Target, a gamma-glutamylcyclotransferase family protein from Cytophagales: MSEYLFTYGTLMKGFDNPFARILQDASEYAGDGHFPGLLYLVSWYPGAVYLEQNPSKVYGEIYKLSEQKELLKQLDEYEDVFEDEKESLYLRKVVPVTRTDGKIIHCWAYLYNQQVHDLPVIPEGDFKKISL

Starting design, a 75-residue minibinder: DLRELIRLIRRLMRRVMREIRNQRAEARRFERSEDNTPEGRRRLIRRFRHAMKKLLILVYDQLMRHLDRLIAEAQ

Predicted structure:
Amino acid sequence: MSEYLFTYGTLMKGFDNPFARILQDASEYAGDGHFPGLLYLVSWYPGAVYLEQNPSKVYGEIYKLSEQKELLKQLDEYEDVFEDEKESLYLRKVVPVTRTDGKIIHCWAYLYNQQVHDLPVIPEGDFKKISL
Amino acid sequence: DLRELIRLIRRLMRRVMREIRNQRAEARRFERSEDNTPEGRRRLIRRFRHAMKKLLILVYDQLMRHLDRLIAEAQ
């Protein structure tokens, strides 16, 4: 299992909410990165899909986790990850993330698990550019 | 001071009301769509629940931290 989390939404540095603070307290920033996919504006928060061969990228931050088991339990609750995947808004999956230095790090990521056909695409793939 | 608290409360309320308006608009579009099935309604409600949960967590946190700061300053 990976020791890394890639976040592309409201858990990133600069967002003022308690779960972003929990992540910061239980992890160490390990760089910026991206994975191939599309970033959607679900509501005031984003959702990403992983698309291995897509030319678009989803940009975000990599964190090395220190208390992984307890942290991921809390983040799963925040992201409505349930045992029944059909009921889950997000799924926690491992994806290959390319860090800005070119190194590939396999990270946990919360991937959106609902229909996207009626959601706007964030064309830059970078939630910080439209929210901060 | 209390003026800052009132301004914060008003800002937080505006965010909640905006989400409510957005969900009402989305629900109206859903009613006219081919997605208006029991399964589609379940998915829409799950999305509404998630958005409101995250928003209320944010609202609660910002308000409580502001109030705690004011209590500490009143010492």
């Amino acid at each position: 299992m990976s020791e890394y989390l890639f976040t592309y939404g409201t858990l990133m540095k600069g967002f003022d909410n308690p779960f972003a603070r929990i992540l910061q307290d239980a992890s160490e920033y390990a760089g910026d990165g991206h994975f191939p996919g599309l970033l959607y504006l679900v509501s005031w928060y984003p959702g990403a899909v992983y698309l291995e061969q897509n030319p678009s990228k989803v940009y975000g931050e990599i964190y090395k986790l220190s208390e992984q088991k307890e942290l991921l339990k809390q983040l799963d609750e925040y992201e409505d990850v349930f045992e029944d995947e059909k009921e889950s808004l997000y799924l926690r999956k491992v994806v290959p993330v390319t860090r800005t230095d070119g190194k590939i790090i396999h990270c946990w990521a919360y991937l959106y698990n609902q229909q996207v056909h009626d959601l706007p695409v964030i064309p830059e793939g970078d939630f910080k550019k439209i929210s901060l | 001071d209390l003026r800052e608290l009132i301004r914060l409360i008003r800002r937080l309320m505006r965010r909640v009301m905006r989400e409510i308006r957005n969900q009402r608009a989305e629900a109206r579009r859903f009613e006219r769509s081919e997605d208006n099935t029991p399964e589609g309604r379940r998915r829409l409600i799950r999305r509404f629940r998630h958005a409101m949960k995250k928003l209320l967590i944010l609202v609660y946190d910002q308000l409580m931290r502001h109030l705690d700061r004011l209590i500490a300053e009143a010492q």

The binder meets the target mainly through its second helix. The site has an aromatic center, formed by the target's Trp44, Tyr45 and Tyr78, beside the acidic Glu79, Asp80 and Glu87. The target's Asp16, Pro18 and Arg21 lie at one end, and its loop from Gln114 to Leu119 at the other. Every structure and outcome here is a computational prediction, with no experiment behind it.

Each mutant is built from and compared with the best design so far, called the reference. Swaps are always in the binder.

## Mutant 1: positions 42, 49, 54 and 55

With lysine in place of Arg42, Arg49 and Leu55, and glutamine in place of Lys54, the interface is predicted to become far weaker. Positions 42, 49 and 54 lose their salt bridges to the target's Glu87, Asp80 and Glu79, respectively. Lys55 still rests on the target's Trp44, but brings a charge to a hydrophobic contact. The lost charge pairing is a plausible cause, though no single swap can be blamed. The starting design remains the reference.

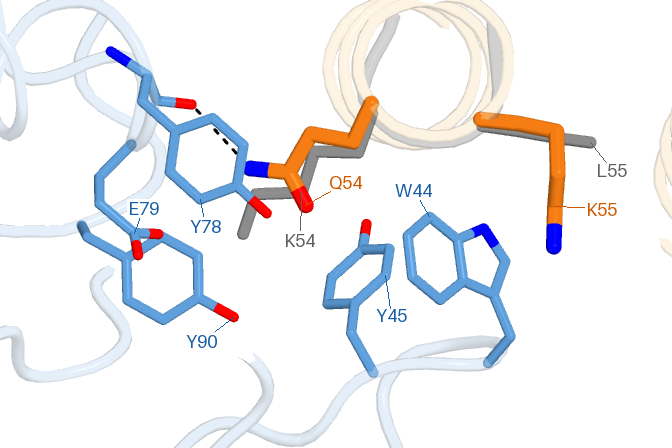
Glutamine in place of Lys54 and lysine in place of Leu55 near the target's Trp44, Tyr78 and Glu79, with old side chains gray, new ones orange and target residues blue. Here and below, any dashes link polar atoms that lie close in one sampled model; some don't hold up in repeat predictions, and the text doesn't count them.

## Mutant 2: positions 51 and 62

Glycine in place of Ala51 and lysine in place of Gln62 are expected to make the binder more potent. Alanine lay against the target's Tyr45, whereas glycine forms a backbone hydrogen bond to its Trp44, perhaps because the helix can approach more closely. Lys62 turns a glancing contact with the target's Asp16 into a salt bridge. Either swap could contribute, and both enter the reference.

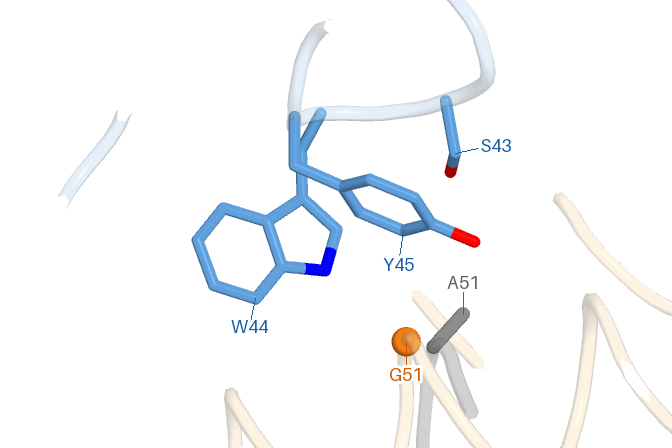
Glycine in place of Ala51, with the target's Ser43, Trp44 and Tyr45.

## Mutant 3: positions 15 and 35

Incorporating isoleucine in place of Arg15 and lysine in place of Asp35 leaves predicted affinity about the same. Position 15 gives up only a faint contact with the target's Trp44. Lys35 replaces repulsion from the target's Asp118 with a salt bridge, but loses the hydrogen bond to its His117, so the effects may cancel. Neither swap is kept.

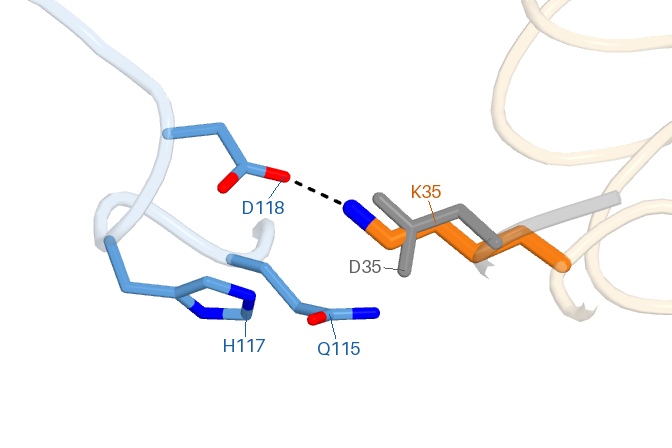
Lysine in place of Asp35, with the target's Gln115, His117 and Asp118.

## Mutant 4: position 50

For asparagine in place of His50, the computed binding outlook is negative. Histidine nestles among the target's Tyr45, Glu79, Asp80, Leu89 and Tyr90 and hydrogen-bonds to Asp80. Asparagine keeps that bond and adds others, but packs only against Asp80 and Leu89. Filling this pocket with a ring appears to matter more than extra hydrogen bonds, and His50 stays.

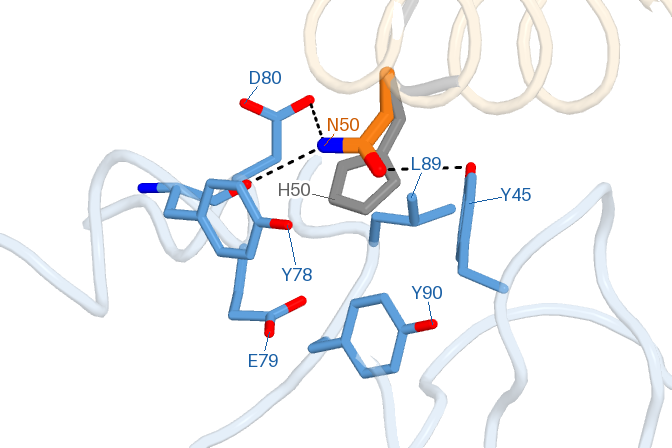
Asparagine in place of His50, with the target's Tyr45, Asp80, Leu89 and Tyr90.

## Mutant 5: positions 39 and 61

If tryptophan is put in place of Glu39 and isoleucine in place of Asp61, the design is predicted to bind far worse. Position 39, previously without a stable contact, only grazes the target's Lys86. Ile61 still sits on the target's Pro18 but cannot keep the salt bridge to its Arg21, and the binder's Arg49 and Lys62 lose their bridges too. Removing the acid at 61 is the likelier cause, although it is not tested alone. Both swaps are dropped.

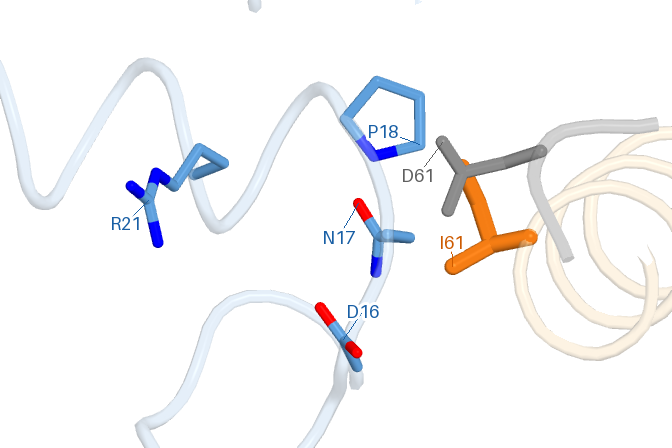
Isoleucine in place of Asp61, with the target's Asp16, Pro18 and Arg21.

## Mutant 6: position 15

With leucine in place of Arg15, the modelled interface becomes neither stronger nor weaker. Arginine only brushes the target's Trp44, and leucine makes no lasting contact. As with isoleucine earlier, there seems to be little at stake at this position. The reference is unchanged.

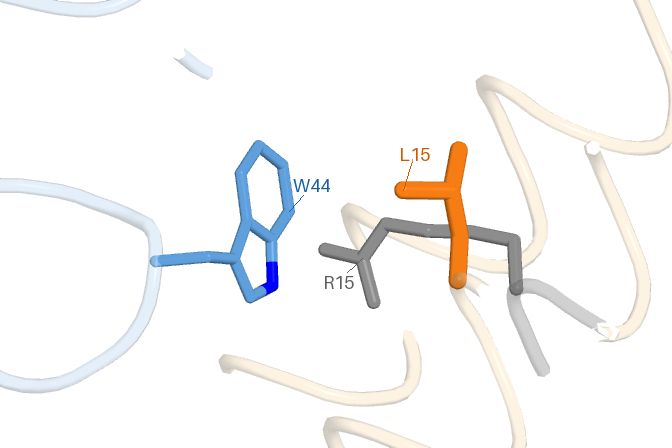
Leucine in place of Arg15, with the target's Trp44.

## Mutant 7: positions 19 and 61

Aspartate in place of Glu19 and lysine in place of Asp61 are expected to make the binder far less potent. Position 19 stays at the margin of the target's Trp44. Lys61 sets a positive charge beside the target's Arg21, where there was a salt bridge. Both mutants lacking Asp61 suffer heavily, which suggests that this pairing matters, though each carries another swap. The reference stands.

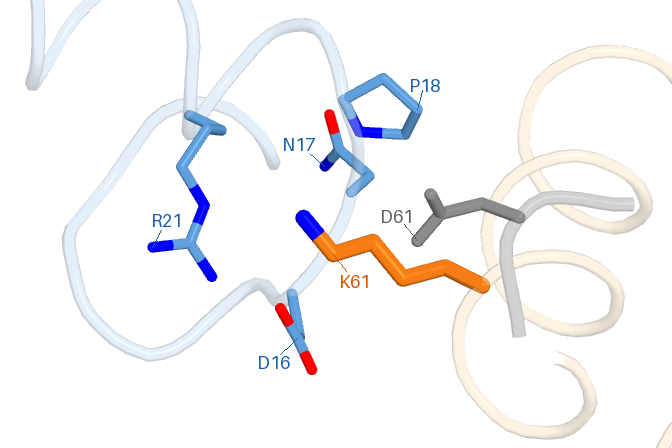
Lysine in place of Asp61, with the target's Asp16, Pro18 and Arg21.

## Mutant 8: positions 58 and 62

Incorporating proline in place of Leu58 and threonine in place of Lys62 does not appreciably alter predicted affinity. Proline often strains a helix, yet here it keeps leucine's contact with the target's Asn17. Threonine loses the salt bridge to the target's Asp16, hinting that this bridge is dispensable. Neither swap is carried forward.

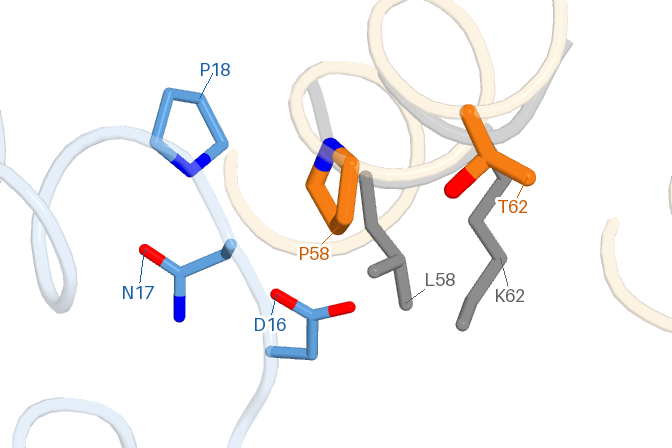
Proline in place of Leu58 and threonine in place of Lys62, with the target's Asp16, Asn17 and Pro18.

## Mutant 9: position 51

For leucine in place of Gly51, the computed binding outlook is positive. Glycine's backbone hydrogen bond to the target's Trp44 disappears, as does the one from the binder's Arg47 to the target's Tyr45. In exchange, leucine lies against the target's Ser43 and Tyr45, and the binder's Lys54 also settles on that tyrosine. The added packing apparently outweighs the lost bonds, and Leu51 joins the reference.

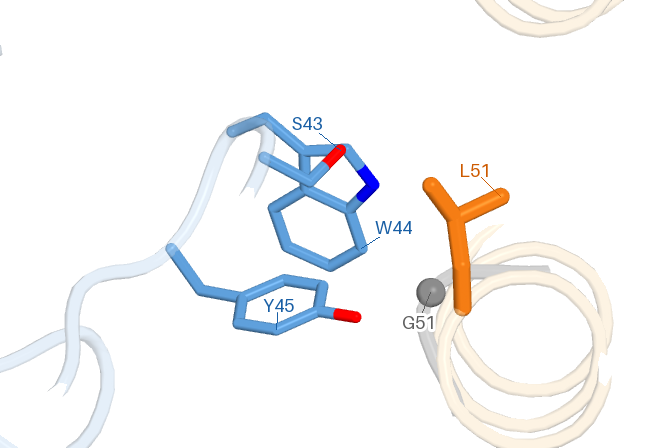
Leucine in place of Gly51, with the target's Ser43, Trp44 and Tyr45.

## Mutant 10: positions 43 and 51

If glutamate is put in place of Arg43 and glycine in place of Leu51, the design is predicted to bind better. Arg43 offered a hydrogen bond to the target's Gln115. Glu43 fits against both Gln114 and Gln115, with hydrogen bonds involving the backbone, and the binder's Arg46 now reaches the target's Gln114 too. Gly51 regains its bond to the target's Trp44.

This new reference differs from mutant 2 only at position 43, so glutamate earns the credit. A shorter side chain may let the helix sit closer to the target's loop.

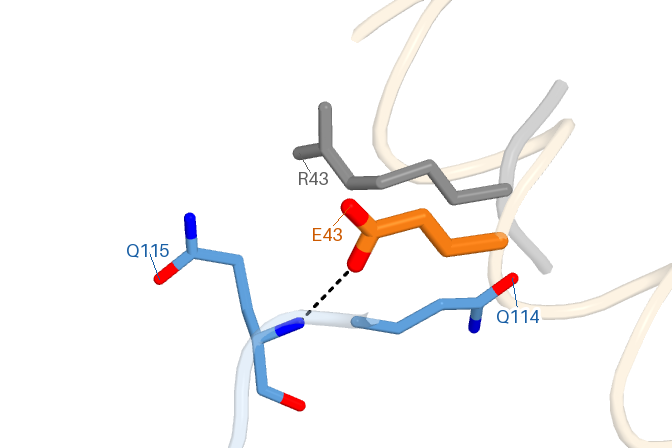
Glutamate in place of Arg43, with the target's Gln114 and Gln115.

## Mutant 11: positions 43 and 62

With aspartate in place of Glu43 and glutamine in place of Lys62, the modelled interface is about as strong as before. Aspartate holds on to the target's Gln114 while releasing its Gln115, and glutamine gives up the salt bridge to its Asp16. Gln114 may therefore be the more important partner in that loop. The reference keeps Glu43 and Lys62.

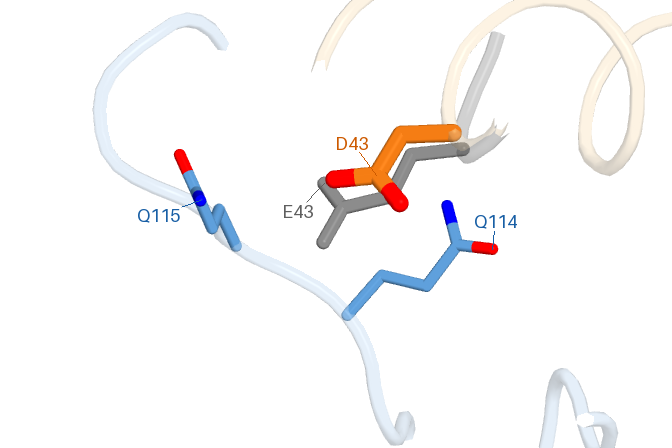
Aspartate in place of Glu43, with the target's Gln114 and Gln115.

## Mutant 12: positions 5, 45, 58 and 60

Phenylalanine in place of Leu5, alanine in place of Ile45 and Leu58, and valine in place of Tyr60 are expected to make the binder more potent. Positions 5, 45 and 60 have no persistent target contact before or after, and Ala58 only skims the target's Asp16 and Asn17, where leucine rested on the latter. The binder's Lys62 trades its salt bridge with the target's Asp16 for packing and a hydrogen bond to that residue's backbone. These contacts do not clearly explain the gain. All four swaps enter the reference.

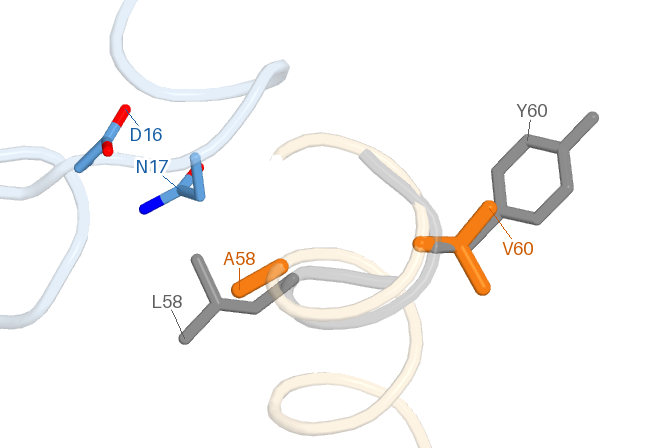
Alanine in place of Leu58 and valine in place of Tyr60, with the target's Asp16 and Asn17.

## Mutant 13: position 43

Incorporating glutamine in place of Glu43 leaves predicted affinity essentially unchanged. Similar in shape but neutral, glutamine keeps the contacts with the target's Gln114 and Gln115 and bonds to the latter's backbone. Negative charge seems unnecessary here. The swap is not adopted.

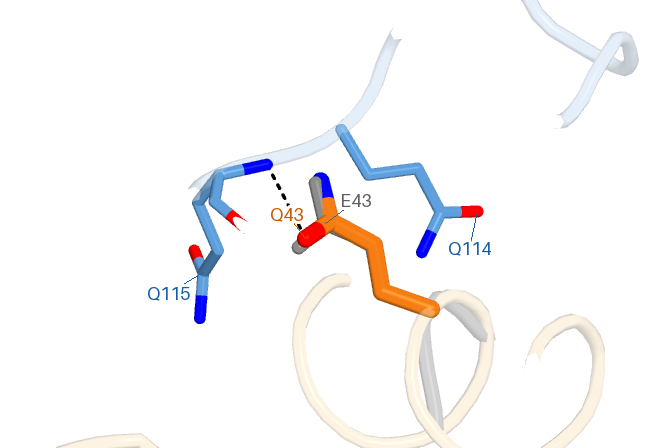
Glutamine in place of Glu43, with the target's Gln114 and Gln115.

## Mutant 14: position 19

For methionine in place of Glu19, the computed binding outlook is negative. Glutamate hardly reaches the target's Ser43 and Trp44, while methionine leans on the tryptophan ring, normally a favorable pairing. Elsewhere, the binder's Asp35 loses its packing against the target's His117, but the contacts offer no clear explanation. Glu19 stays.

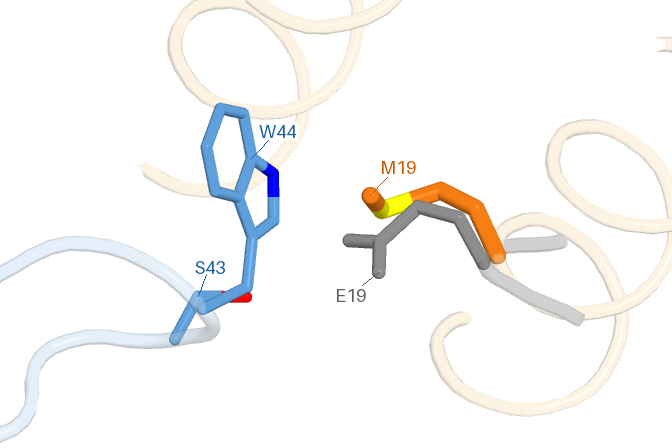
Methionine in place of Glu19, with the target's Ser43 and Trp44.

## Mutant 15: position 46

If glutamate is put in place of Arg46, the design is predicted to bind worse. Arginine lies along the target's Glu87 and Gln114, forming a salt bridge with the first and a hydrogen bond with the second. Glutamate keeps only the hydrogen bond and faces Glu87 with a like charge. Repulsion and lost packing probably both count, and Arg46 is retained.

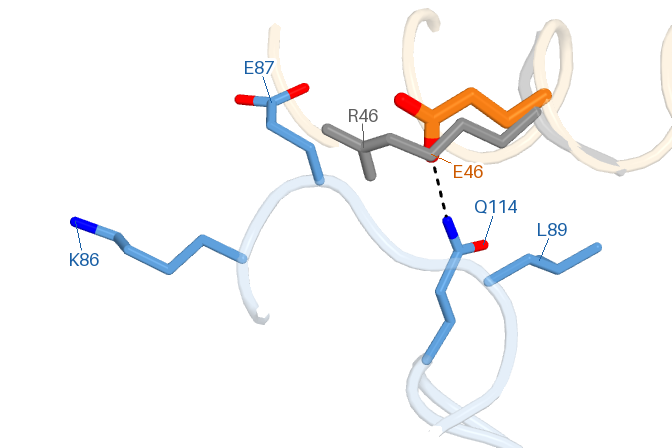
Glutamate in place of Arg46, with the target's Lys86, Glu87, Leu89 and Gln114.

## Mutant 16: positions 3 and 62

With alanine in place of Arg3 and glutamine in place of Lys62, the modelled interface neither strengthens nor weakens. Position 3 does not engage the target in either form. Glutamine still rests against the target's Asp16, and the lost bond to that residue's backbone seems to cost little. Neither swap is kept.

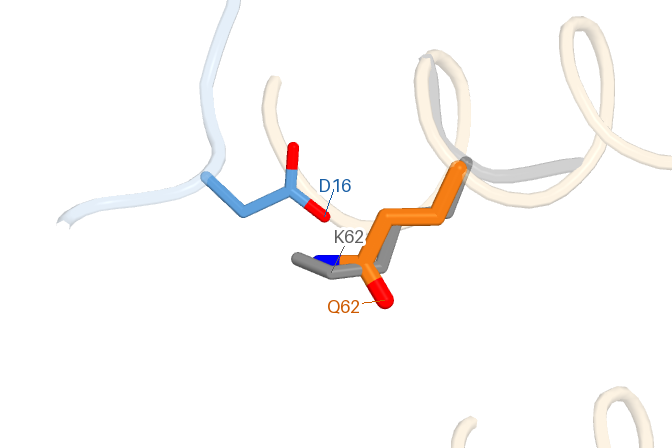
Glutamine in place of Lys62, with the target's Asp16.

## What the target wants

The best design is mutant 12: DLREFIRLIRRLMRRVMREIRNQRAEARRFERSEDNTPEGRRELARRFRHGMKKLLIAVVDKLMRHLDRLIAEAQ

It carries Phe5, Glu43, Ala45, Gly51, Ala58, Val60 and Lys62. It is predicted to bind far better than the starting design, and its interface is modelled with confidence.

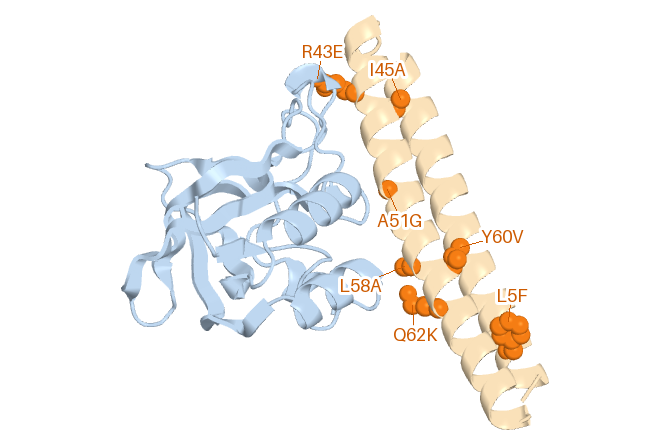
The final complex, with the target pale blue, the binder pale orange and side chains that differ from the start as orange spheres.

The predictions favor a helix that fills the aromatic center and matches the charges around it. The binder's His50 occupies the pocket by the target's Tyr45 and Tyr90, while its Leu55 and Ile57 cover the target's Trp44, Pro18 and Phe19. Basic side chains at binder positions 46, 49, 53 and 54 meet the target's acidic patch, with the most direct evidence for Arg46. An acid at 61 appears to be needed opposite the target's Arg21.

At binder position 43, glutamate is favored over arginine, and glutamine or aspartate seems to serve about as well. At 51, leucine beats glycine in the only direct comparison, but is untested alongside Glu43. Positions 15 and 62 tolerate several side chains. The predictions argue against shrinking His50 to asparagine, reversing the charge at 46, removing the acid at 61, giving up several salt bridges to the acidic patch at once, or placing methionine at 19.